# Side-chain replacements in an antibody Fv against a pentapeptide repeat protein

The target is a pentapeptide repeat-containing protein from Paenibacillaceae, possibly one domain of a larger chain. Its site consists mostly of loops and mixes charged, polar and hydrophobic side chains.

Target sequence: MIKVSFMDATLKNVKFINCDLTWASFRNASLQNVDFTSADLSNADFTNAKIKNVDYTRVIYNDKTKWPEGSQRST

Starting antibody Fv: VH: EVQLVESGGGLVQPGGSLRLSCAASGFSINNNEIHWVRQAPGKGLEWVGWILALLGRTDYADSVKGRFTISADTSKNTAYLQMNSLRAEDTAVYYCARAKWYETYWGQGTLVTVSS VL: DIQMTQSPSSLSASVGDRVTITCRASQDISFFLAWYQQKPGKAPKLLIYSADSLASGVPSRFSGSGSGTDFTLTISSLQPEDFATYYCQQHSIGSDTFGQGTKVEIK

Predicted starting complex, target first:
């Protein structure tokens, strides 16, 4: 399994529908109009990511998934 | 600009069948989930099912599994709800919707009445 | 299916009141919770997404909070146009079930 890194990246108008993003890093990334529908975000890391219009519909996630600032809630 | 228009509702006898259409404009149904939600008279909202045509995936509420089928014709940008073995309990206004996390568009609804 | 239980089923309130509606999920849904407003004869309108984020065009008197299994919708100062039925909806894996609704009526 490849651990993809988008650390510090700017992602705009990107679709990750049904993508395997397990262990992916979005640390400090800027995400605008990003669609994660049905993506696997298990162990993914969004620490300090800035988001606008991000769709988490039907994402697979686990206890180790780290959500963006302002979305930090018990998982 | 984004619009969804339901059609095909009407009166049908118990055990009968009916097909509803959801014509979409302003976006492609291929890579957007289309949901069906119903509301019986005087009652709350009940999710019926969804389709994501790009992946060929559907899911259904337990109350309609085996009786209802959701499909899509991407060339017509239209989703369908095929309802079989209808029961009185299926009487409701049926809405289709494009649901995004931060933004949801609904059709106007179409009434289905299941009665002898 | 994940069960969503709203409380109360109905309430009566006066203009200017602070109104609180709760929603409990049968399992942990993180922050994957939306709130809708519905008036008779109309399609539902999205108020809150991601548990606490205000939808476009929604007045700031509406707010949401919570995570995991317990969620709250608050109307800080009830207005005449806020008399409606409110639904929570979860967007977790598999299904998109709604709560049974909370009817807010004029006292």
């Amino acid at each position: 399994m490849i651990k993809v890194s988008f650390m510090d990246a700017t992602l705009k108008n990107v679709k990750f529908i049904n993508c395997d993003l397990t262990w992916a890093s979005f640390r400090n990334a800027s995400l605008q109009n990003v669609d994660f529908t049905s993506a696997d975000l298990s162990n993914a890391d969004f620490t300090n990511a800035k988001i606008k219009n991000v769709d988490y519909t039907r994402v697979i996630y686990n206890d180790k998934t780290k959500w963006p600032e302002g979305s930090q809630r018990s998982t | 600009e984004v619009q969804l228009v339901e059609s095909g509702g009407g009166l049908v006898q118990p055990g009968g069948s009916l097909r509803l259409s959801c014509a979409a404009s302003g976006f492609s149904i291929n890579n957007n989930e289309i949901h069906w939600v119903r509301q019986a008279p005087g009652k709350g909202l009940e999710w019926v099912g969804w389709i994501l045509a790009l992946l060929g995936r559907t899911d259904y509420a337990d109350s309609v599994k085996g009786r209802f089928t959701i499909s899509a014709d991407t060339s017509k940008n239209t989703a369908y709800l095929q309802m079989n073995s209808l029961r009185a309990e299926d009487t409701a206004v049926y809405y289709c919707a494009r649901a995004k996390w931060y933004e949801t568009y609904w059709g106007q609804g179409t009434l289905v009445t299941v009665s002898s | 299916d994940i069960q969503m239980t709203q409380s109360p089923s109905s309430l009566s309130a006066s203009v200017g009141d602070r109104v609180t509606i709760t929603c409990r999920a049968s399992q942990d849904i993180s922050f994957f919770l939306a709130w809708y407003q519905q008036k008779p004869g109309k399609a539902p309108k999205l108020l809150i997404y991601s548990a606490d984020s205000l939808a476009s065009g929604v007045p700031s008197r509406f707010s949401g909070s919570g995570s995991g299994t317990d969620f709250t919708l608050t109307i800080s100062s009830l207005q005449p146009e806020d008399f409606a039925t409110y639904y929570c909806q979860q967007h977790s894996i598999g299904s998109d079930t709604f709560g049974q609704g909370t009817k807010v009526e004029i006292k």

All structures and binding effects described here are computed, and none is measured. The prefixes H: and L: mark the binder's heavy and light chains, and unprefixed numbered residues belong to the target. Numbering is sequential along each chain. Each design is made from, and compared with, the best so far, called the working design.

## 1. L:Asp52Gln

L:Asp52, in CDR-L2, forms a salt bridge with Arg73. Its replacement is predicted to be neutral, and the starting Fv remains the working design. Glutamine only grazes Gln72 and Arg73, and L:Ser30 loses contact with Tyr61. The salt bridge appears dispensable, perhaps because water competes for it.

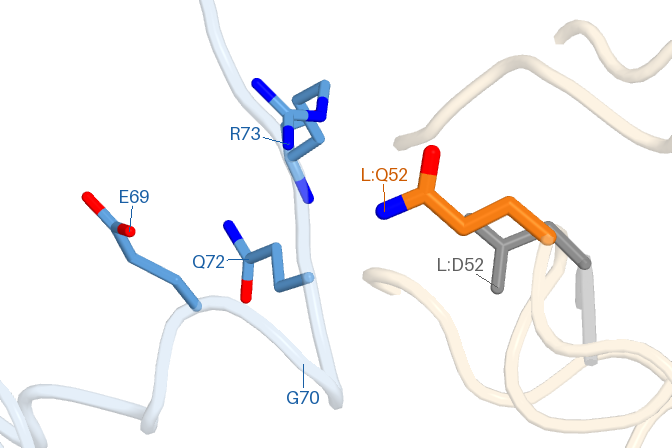
L:Asp52Gln near Glu69, Gln72 and Arg73, with the old side chain gray, the new one orange and target residues blue, as in all close-ups. Throughout, dashed lines are the polar contacts of just the one model drawn; the discussion ignores those that don't recur across predictions.

## 2. H:Arg57Gly

H:Arg57, in CDR-H2, hydrogen-bonds to Ser38. With glycine here the design ranks worse and is set aside. No reliable binding pose emerges. Glycine cannot supply the side-chain hydrogen bond and may also loosen the loop.

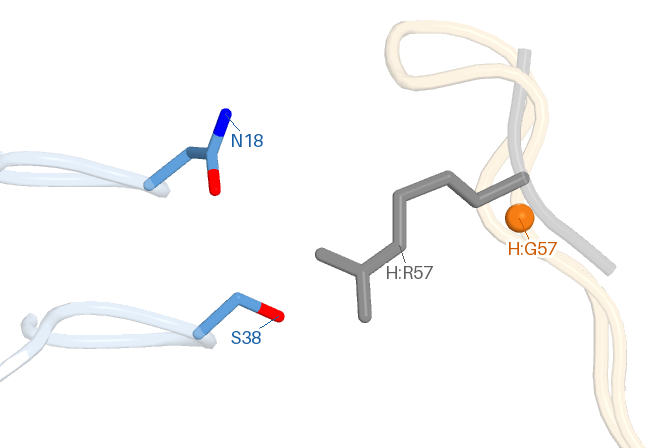
H:Arg57Gly beside Asn18 and Ser38.

## 3. L:Ser30Asn and L:Asp52His

L:Ser30, in CDR-L1, rests against Tyr61, while L:Asp52 pairs with Arg73. The modelled interaction gets stronger, and both replacements enter the working design. L:Asn30 brushes Tyr61 and Trp67, L:His52 lies against Arg73, and H:Lys100 gains a salt bridge with Asp35. The histidine ring may offer arginine a useful flat surface, but neither replacement can be credited individually.

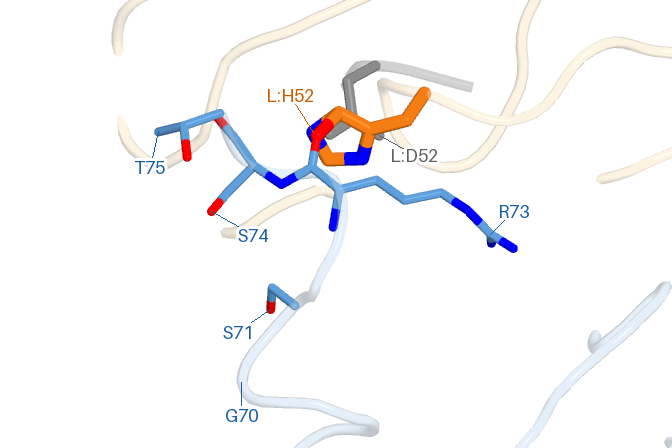
L:Asp52His with Ser71, Arg73 and neighboring target residues.

## 4. H:Tyr102Ser, L:Gly94Ser and L:Asp96Ser

H:Tyr102, in CDR-H3, covers Asn53 and Val54. In CDR-L3, L:Gly94 makes a backbone hydrogen bond to Arg58, and L:Asp96 forms a salt bridge with it. Predicted affinity falls sharply, so the set is rejected. The complex cannot be modelled with confidence. Removing an aromatic ring and a charge partner together is a plausible cause, although this design cannot separate the effects.

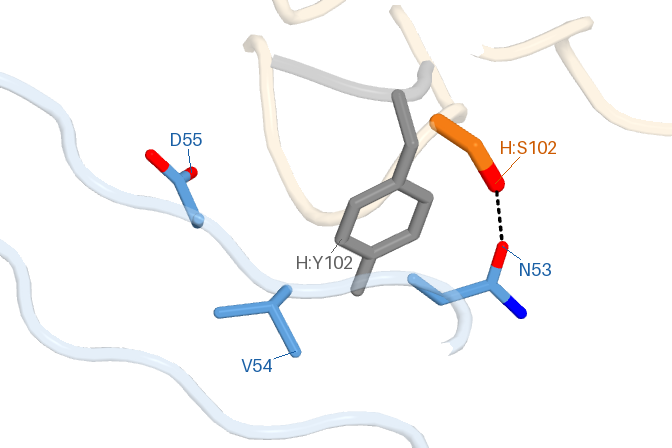
H:Tyr102Ser with Asn53, Val54 and Asp55.

## 5. L:Gly94Ser

L:Gly94 touches Arg58 through a backbone hydrogen bond. Serine alone is predicted to be beneficial and is kept. The bond persists, L:Ile93 gains a backbone hydrogen bond to Arg58, and H:Tyr102 extends its contact to Asp55. Being less flexible than glycine, serine may steady the loop around the arginine. The loss in design 4 therefore probably comes from its other replacements.

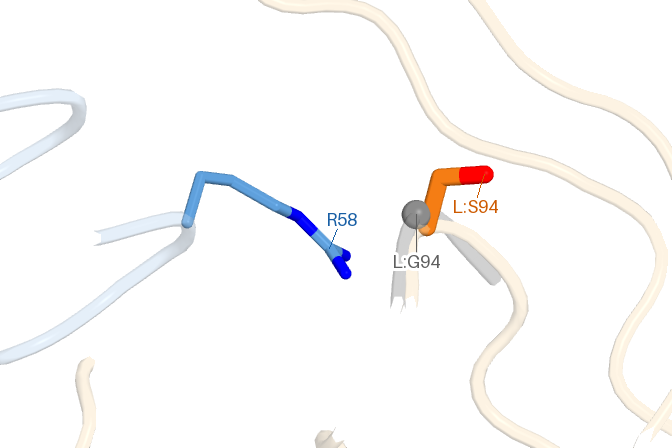
L:Gly94Ser next to Arg58.

## 6. L:Phe31Val

L:Phe31, in CDR-L1, lies against Trp67 and Ser71. The valine variant ranks far worse and is dropped. Its placement on the target is uncertain. Valine is hydrophobic, but probably too short to replace a flat ring against tryptophan.

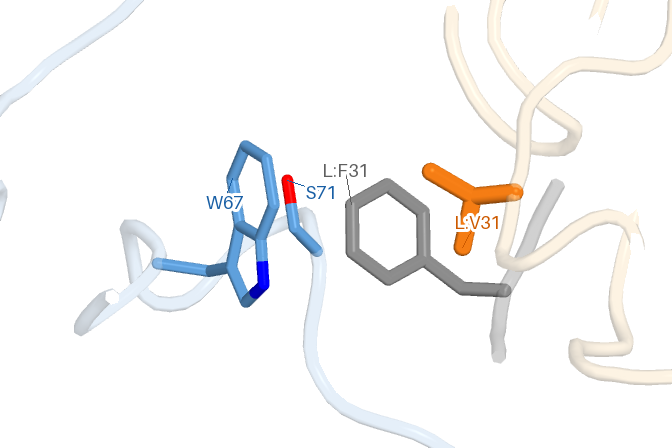
L:Phe31Val with Trp67 and Ser71.

## 7. L:Phe32Tyr, L:Ile93Leu and L:Ser94Asp

L:Phe32 contacts Val59, Tyr61 and Trp67, while the backbones of L:Ile93 and L:Ser94 hydrogen-bond to Arg58. Together the replacements are predicted to be strongly deleterious, and none is kept. No dependable pose is found. The added hydroxyl may crowd a hydrophobic patch, or CDR-L3 may change shape; the cause is unresolved.

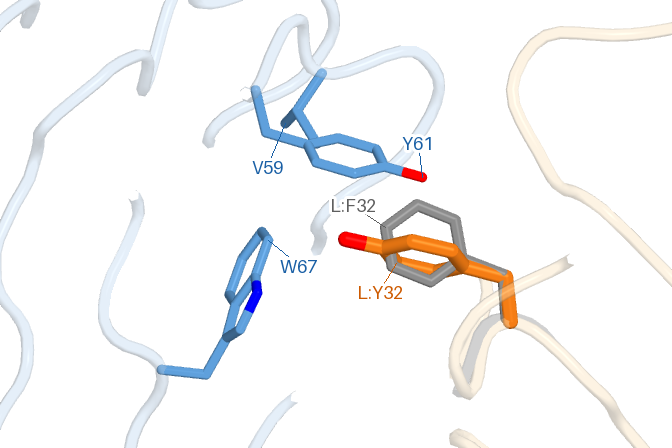
L:Phe32Tyr, laid onto the earlier design's pose, with Val59, Tyr61 and Trp67.

## 8. L:Phe31Thr

The working design has the L:Phe31 ring against Trp67 and Ser71. With threonine, the modelled interaction gets much weaker, so phenylalanine stays. The pose is again uncertain. Polar and nonpolar branched residues fare similarly, suggesting that ring size and shape matter here.

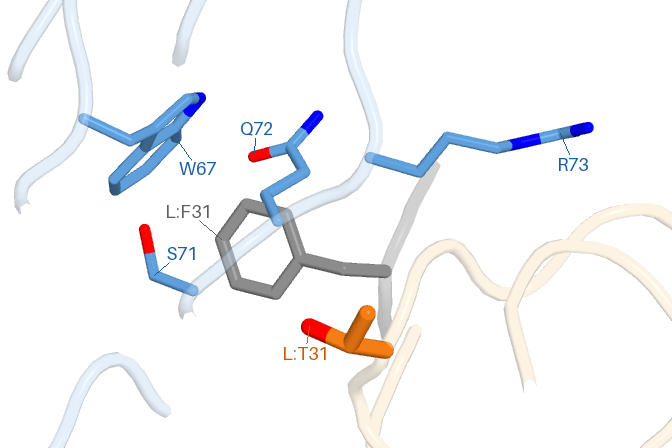
L:Phe31Thr with Trp67, Ser71, Gln72 and Arg73.

## 9. H:Asn31Asp

H:Asn31, in CDR-H1, makes only marginal contact with Lys15 and Ile17. Predicted affinity rises, and the replacement is carried forward. Aspartate forms a salt bridge with Lys15. It probably helps by adding a complementary charge with almost no change in shape.

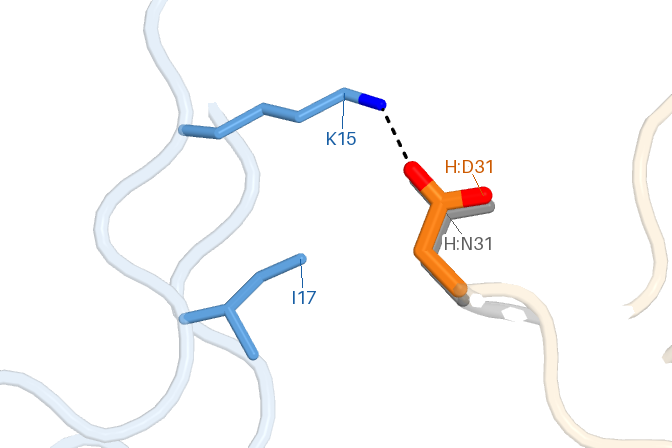
H:Asn31Asp with Lys15 and Ile17.

## 10. L:Ser50Asn

L:Ser50, in CDR-L2, just reaches Glu69. The asparagine variant ranks far worse and is not adopted. L:Asn50 hydrogen-bonds to the Val54 backbone, and contacts appear with Lys15, Tyr56 and Tyr61. However, H:Glu33 no longer lies against Arg58, H:Arg57 loses its bond to Ser38, and H:Trp101 leaves Tyr56. The new bond may come at the expense of the heavy chain's fit.

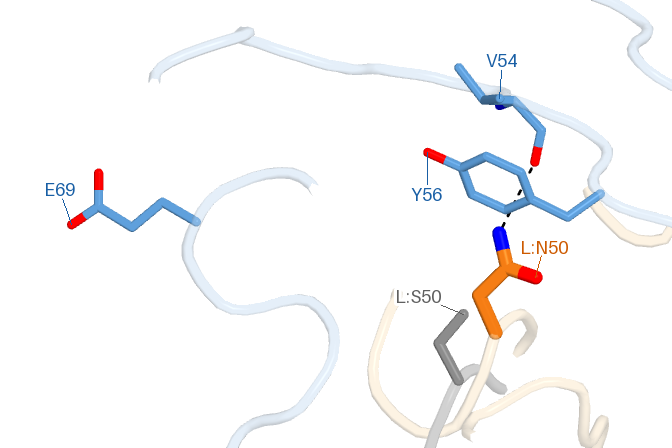
L:Ser50Asn with Val54, Tyr56 and Glu69.

## 11. H:Leu52Tyr, H:Trp101Thr and L:Ser50Asn

H:Leu52, in CDR-H2, skims Thr37 and Ser38, and L:Ser50 skims Glu69. H:Trp101, in CDR-H3, spans Asp55, Tyr56 and Thr57. The modelled interaction gets stronger, and this combination becomes the working design.

H:Tyr52 settles against Ile17 and Thr37. H:Thr101 contacts Asp55, hydrogen-bonds to it through both backbone and side chain, and bonds to the Tyr56 backbone. L:Asn50 now hydrogen-bonds to Glu69. H:Lys100 gains contact with Asp55, and L:Phe32 exchanges Val59 for Tyr56.

Tyrosine plausibly fills space that leucine leaves open, while threonine suits the polar groups around Asp55. Removing tryptophan may also make room for the asparagine, which is predicted to be deleterious alone. The heavy-chain replacements are not tested singly, so the credit belongs to the set.

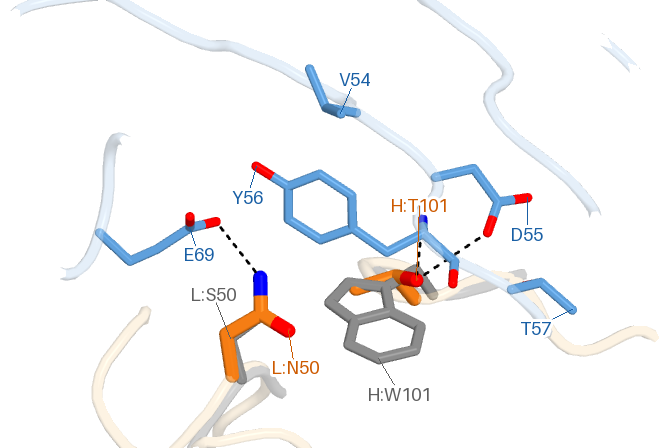
H:Trp101Thr and L:Ser50Asn with Val54, Asp55, Tyr56, Thr57 and Glu69.

## 12. H:Leu55Ile

H:Leu55, in CDR-H2, sits against Asn18. Predicted affinity falls steeply, and leucine is retained. Isoleucine contacts Ile17 instead, while H:Leu54 loses Ile17, H:Arg57 loses its Ser38 bond, and H:Glu33 loses its packing with Arg58. New hydrogen bonds to Thr57 and Gln72 evidently do not compensate. Branching closer to the backbone may disturb how the loop sits.

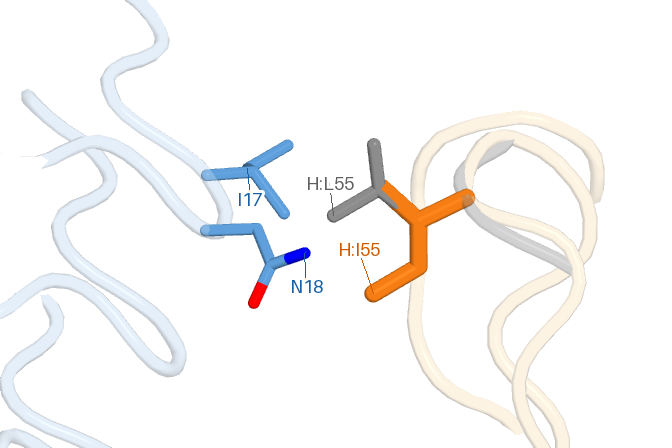
H:Leu55Ile with Ile17 and Asn18, the old binder laid onto the new pose.

## 13. H:Tyr102His

H:Tyr102 lies across Asn53, Val54 and Asp55. Histidine is predicted to be strongly deleterious and is rejected. It keeps only Asn53, and the pose shifts. Contacts appear with Lys15, Ser71 and Gln72, but packing is lost between H:Glu33 and Arg58, H:Tyr52 and Thr37, and H:Leu54 and Ile17. The smaller ring seems unable to hold the binder in position.

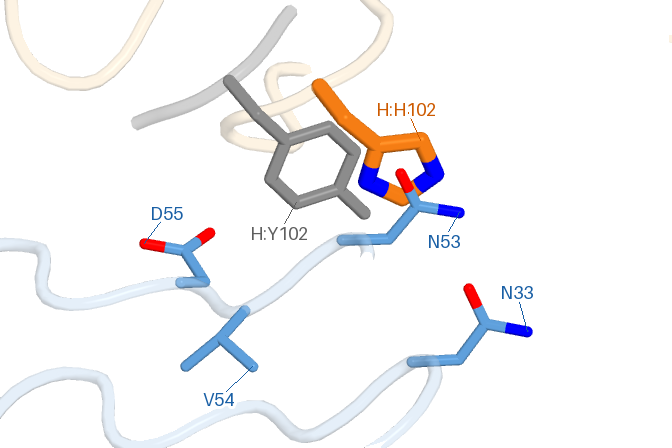
H:Tyr102His with Asn33, Asn53, Val54 and Asp55.

## 14. H:Tyr102Ser

Serine, this time alone, replaces the tyrosine covering Asn53, Val54 and Asp55. The design ranks far worse, leaving the working design unchanged. Serine touches and hydrogen-bonds to Asn53, but the same heavy-chain packing is lost as with histidine. Both results suggest a need for broad side-chain coverage, and this replacement could by itself explain design 4.

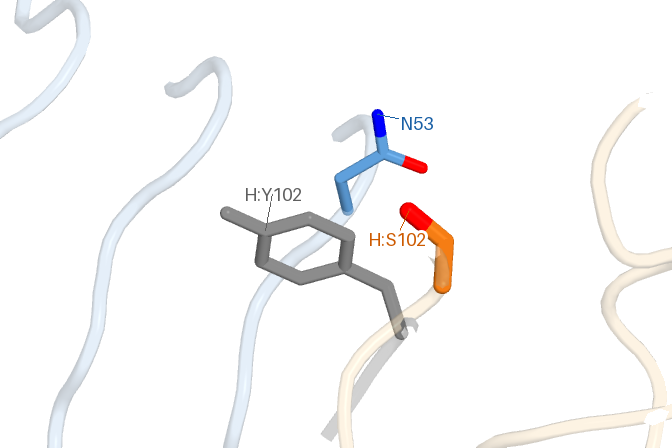
H:Tyr102Ser with Asn53, the old binder laid onto the new pose.

## 15. H:Trp50Ser, H:Lys100Arg and L:Ser92Val

H:Trp50 lies against Arg58, H:Lys100 contacts Asp55, and the L:Ser92 backbone hydrogen-bonds to Arg58. The modelled interaction gets weaker, and the set is discarded. H:Ser50 makes no stable contact, H:Arg100 still meets Asp55, and L:Val92 touches Tyr61 instead of Arg58. H:Glu33 and H:Leu54 lose packing, and H:Arg57 comes near the like-charged Arg58. Poorer enclosure of Arg58 is a likely cause, though no single replacement can be blamed.

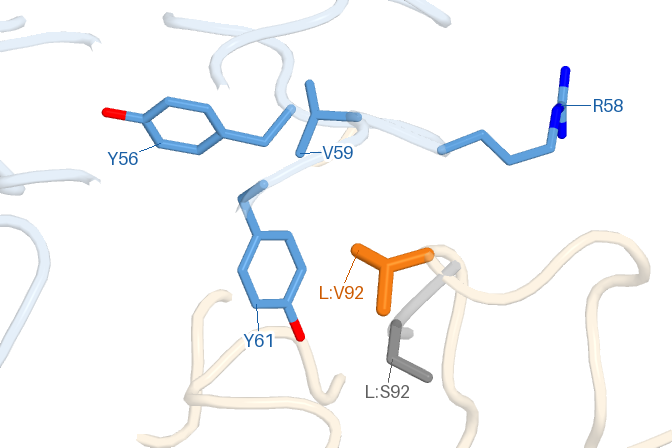
L:Ser92Val with Tyr56, Arg58, Val59 and Tyr61.

## 16. L:Phe31His

L:Phe31 now contacts Tyr56, Trp67 and Glu69. With histidine, predicted affinity falls, so the replacement is not kept. Only the Trp67 contact remains. The loss is milder than with valine or threonine in an earlier working design, consistent with a preference for a ring, ideally a larger, nonpolar one.

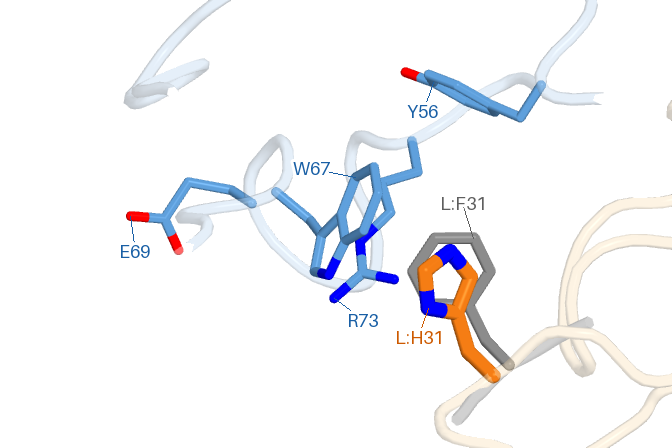
L:Phe31His with Tyr56, Trp67, Glu69 and Arg73.

## 17. L:Phe32Thr, L:Ser53Ala and L:Ser94Asn

L:Phe32 touches Tyr56, Tyr61 and Trp67, L:Ser53 has no lasting target contact, and the L:Ser94 backbone bonds to Arg58. This design ranks far worse and is rejected. L:Thr32 retains only Tyr56, L:Ala53 stays clear of the target, and L:Asn94 touches Arg58 without the backbone bond. The pose shifts, heavy-chain packing with Ile17, Thr37 and Arg58 is lost, and H:Lys100 approaches the like-charged Lys15. The missing ring and backbone bond are both plausible causes.

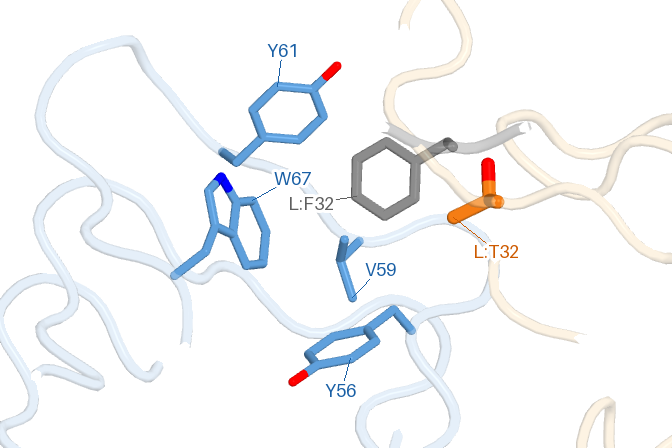
L:Phe32Thr with Tyr56, Val59, Tyr61 and Trp67.

## The best design and what the target favors

Design 11 is the best overall, ranking far better than the start with a confidently predicted interface. It carries H:Asn31Asp, H:Leu52Tyr, H:Trp101Thr, L:Ser30Asn, L:Ser50Asn, L:Asp52His and L:Gly94Ser.

Final sequence: VH: EVQLVESGGGLVQPGGSLRLSCAASGFSINDNEIHWVRQAPGKGLEWVGWIYALLGRTDYADSVKGRFTISADTSKNTAYLQMNSLRAEDTAVYYCARAKTYETYWGQGTLVTVSS VL: DIQMTQSPSSLSASVGDRVTITCRASQDINFFLAWYQQKPGKAPKLLIYNAHSLASGVPSRFSGSGSGTDFTLTISSLQPEDFATYYCQQHSISSDTFGQGTKVEIK

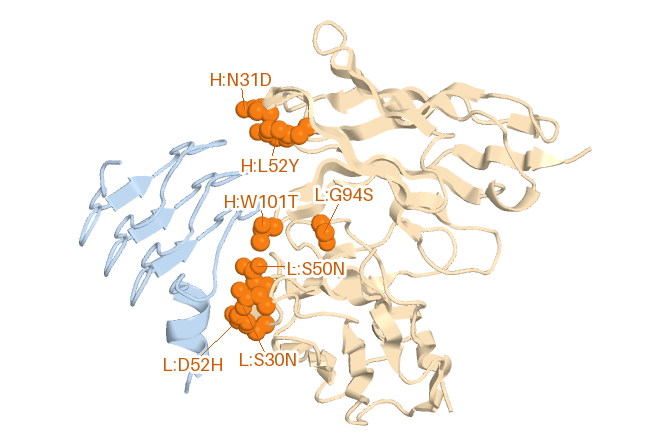
The final complex, with the target pale blue, the binder pale orange and side chains that differ from the start as orange spheres.

The predictions favor enclosing Arg58 with the carboxylates of H:Glu33 and L:Asp96, the ring of H:Trp50, and backbone bonds from L:Ser92 and L:Ser94. They favor phenylalanines at L:31 and L:32 against the aromatic patch of Tyr56, Tyr61 and Trp67, and tyrosine at H:102 across Asn53 to Asp55.

Lys15 is best met by aspartate at H:31. Around Ile17, Asn18 and Ser38, the favored arrangement has leucines at H:54 and H:55 and a hydrogen-bonding arginine at H:57. Tyrosine at H:52, threonine at H:101 and asparagine at L:50 are favored as a set, while a salt bridge to Arg73 appears optional.

The predictions argue against shrinking the rings at L:31 and H:102, removing the H:57 side chain, placing isoleucine at H:55, or introducing L:Asn50 alone. More generally, they disfavor new hydrogen bonds gained at the cost of heavy-chain packing with Ile17 and Arg58.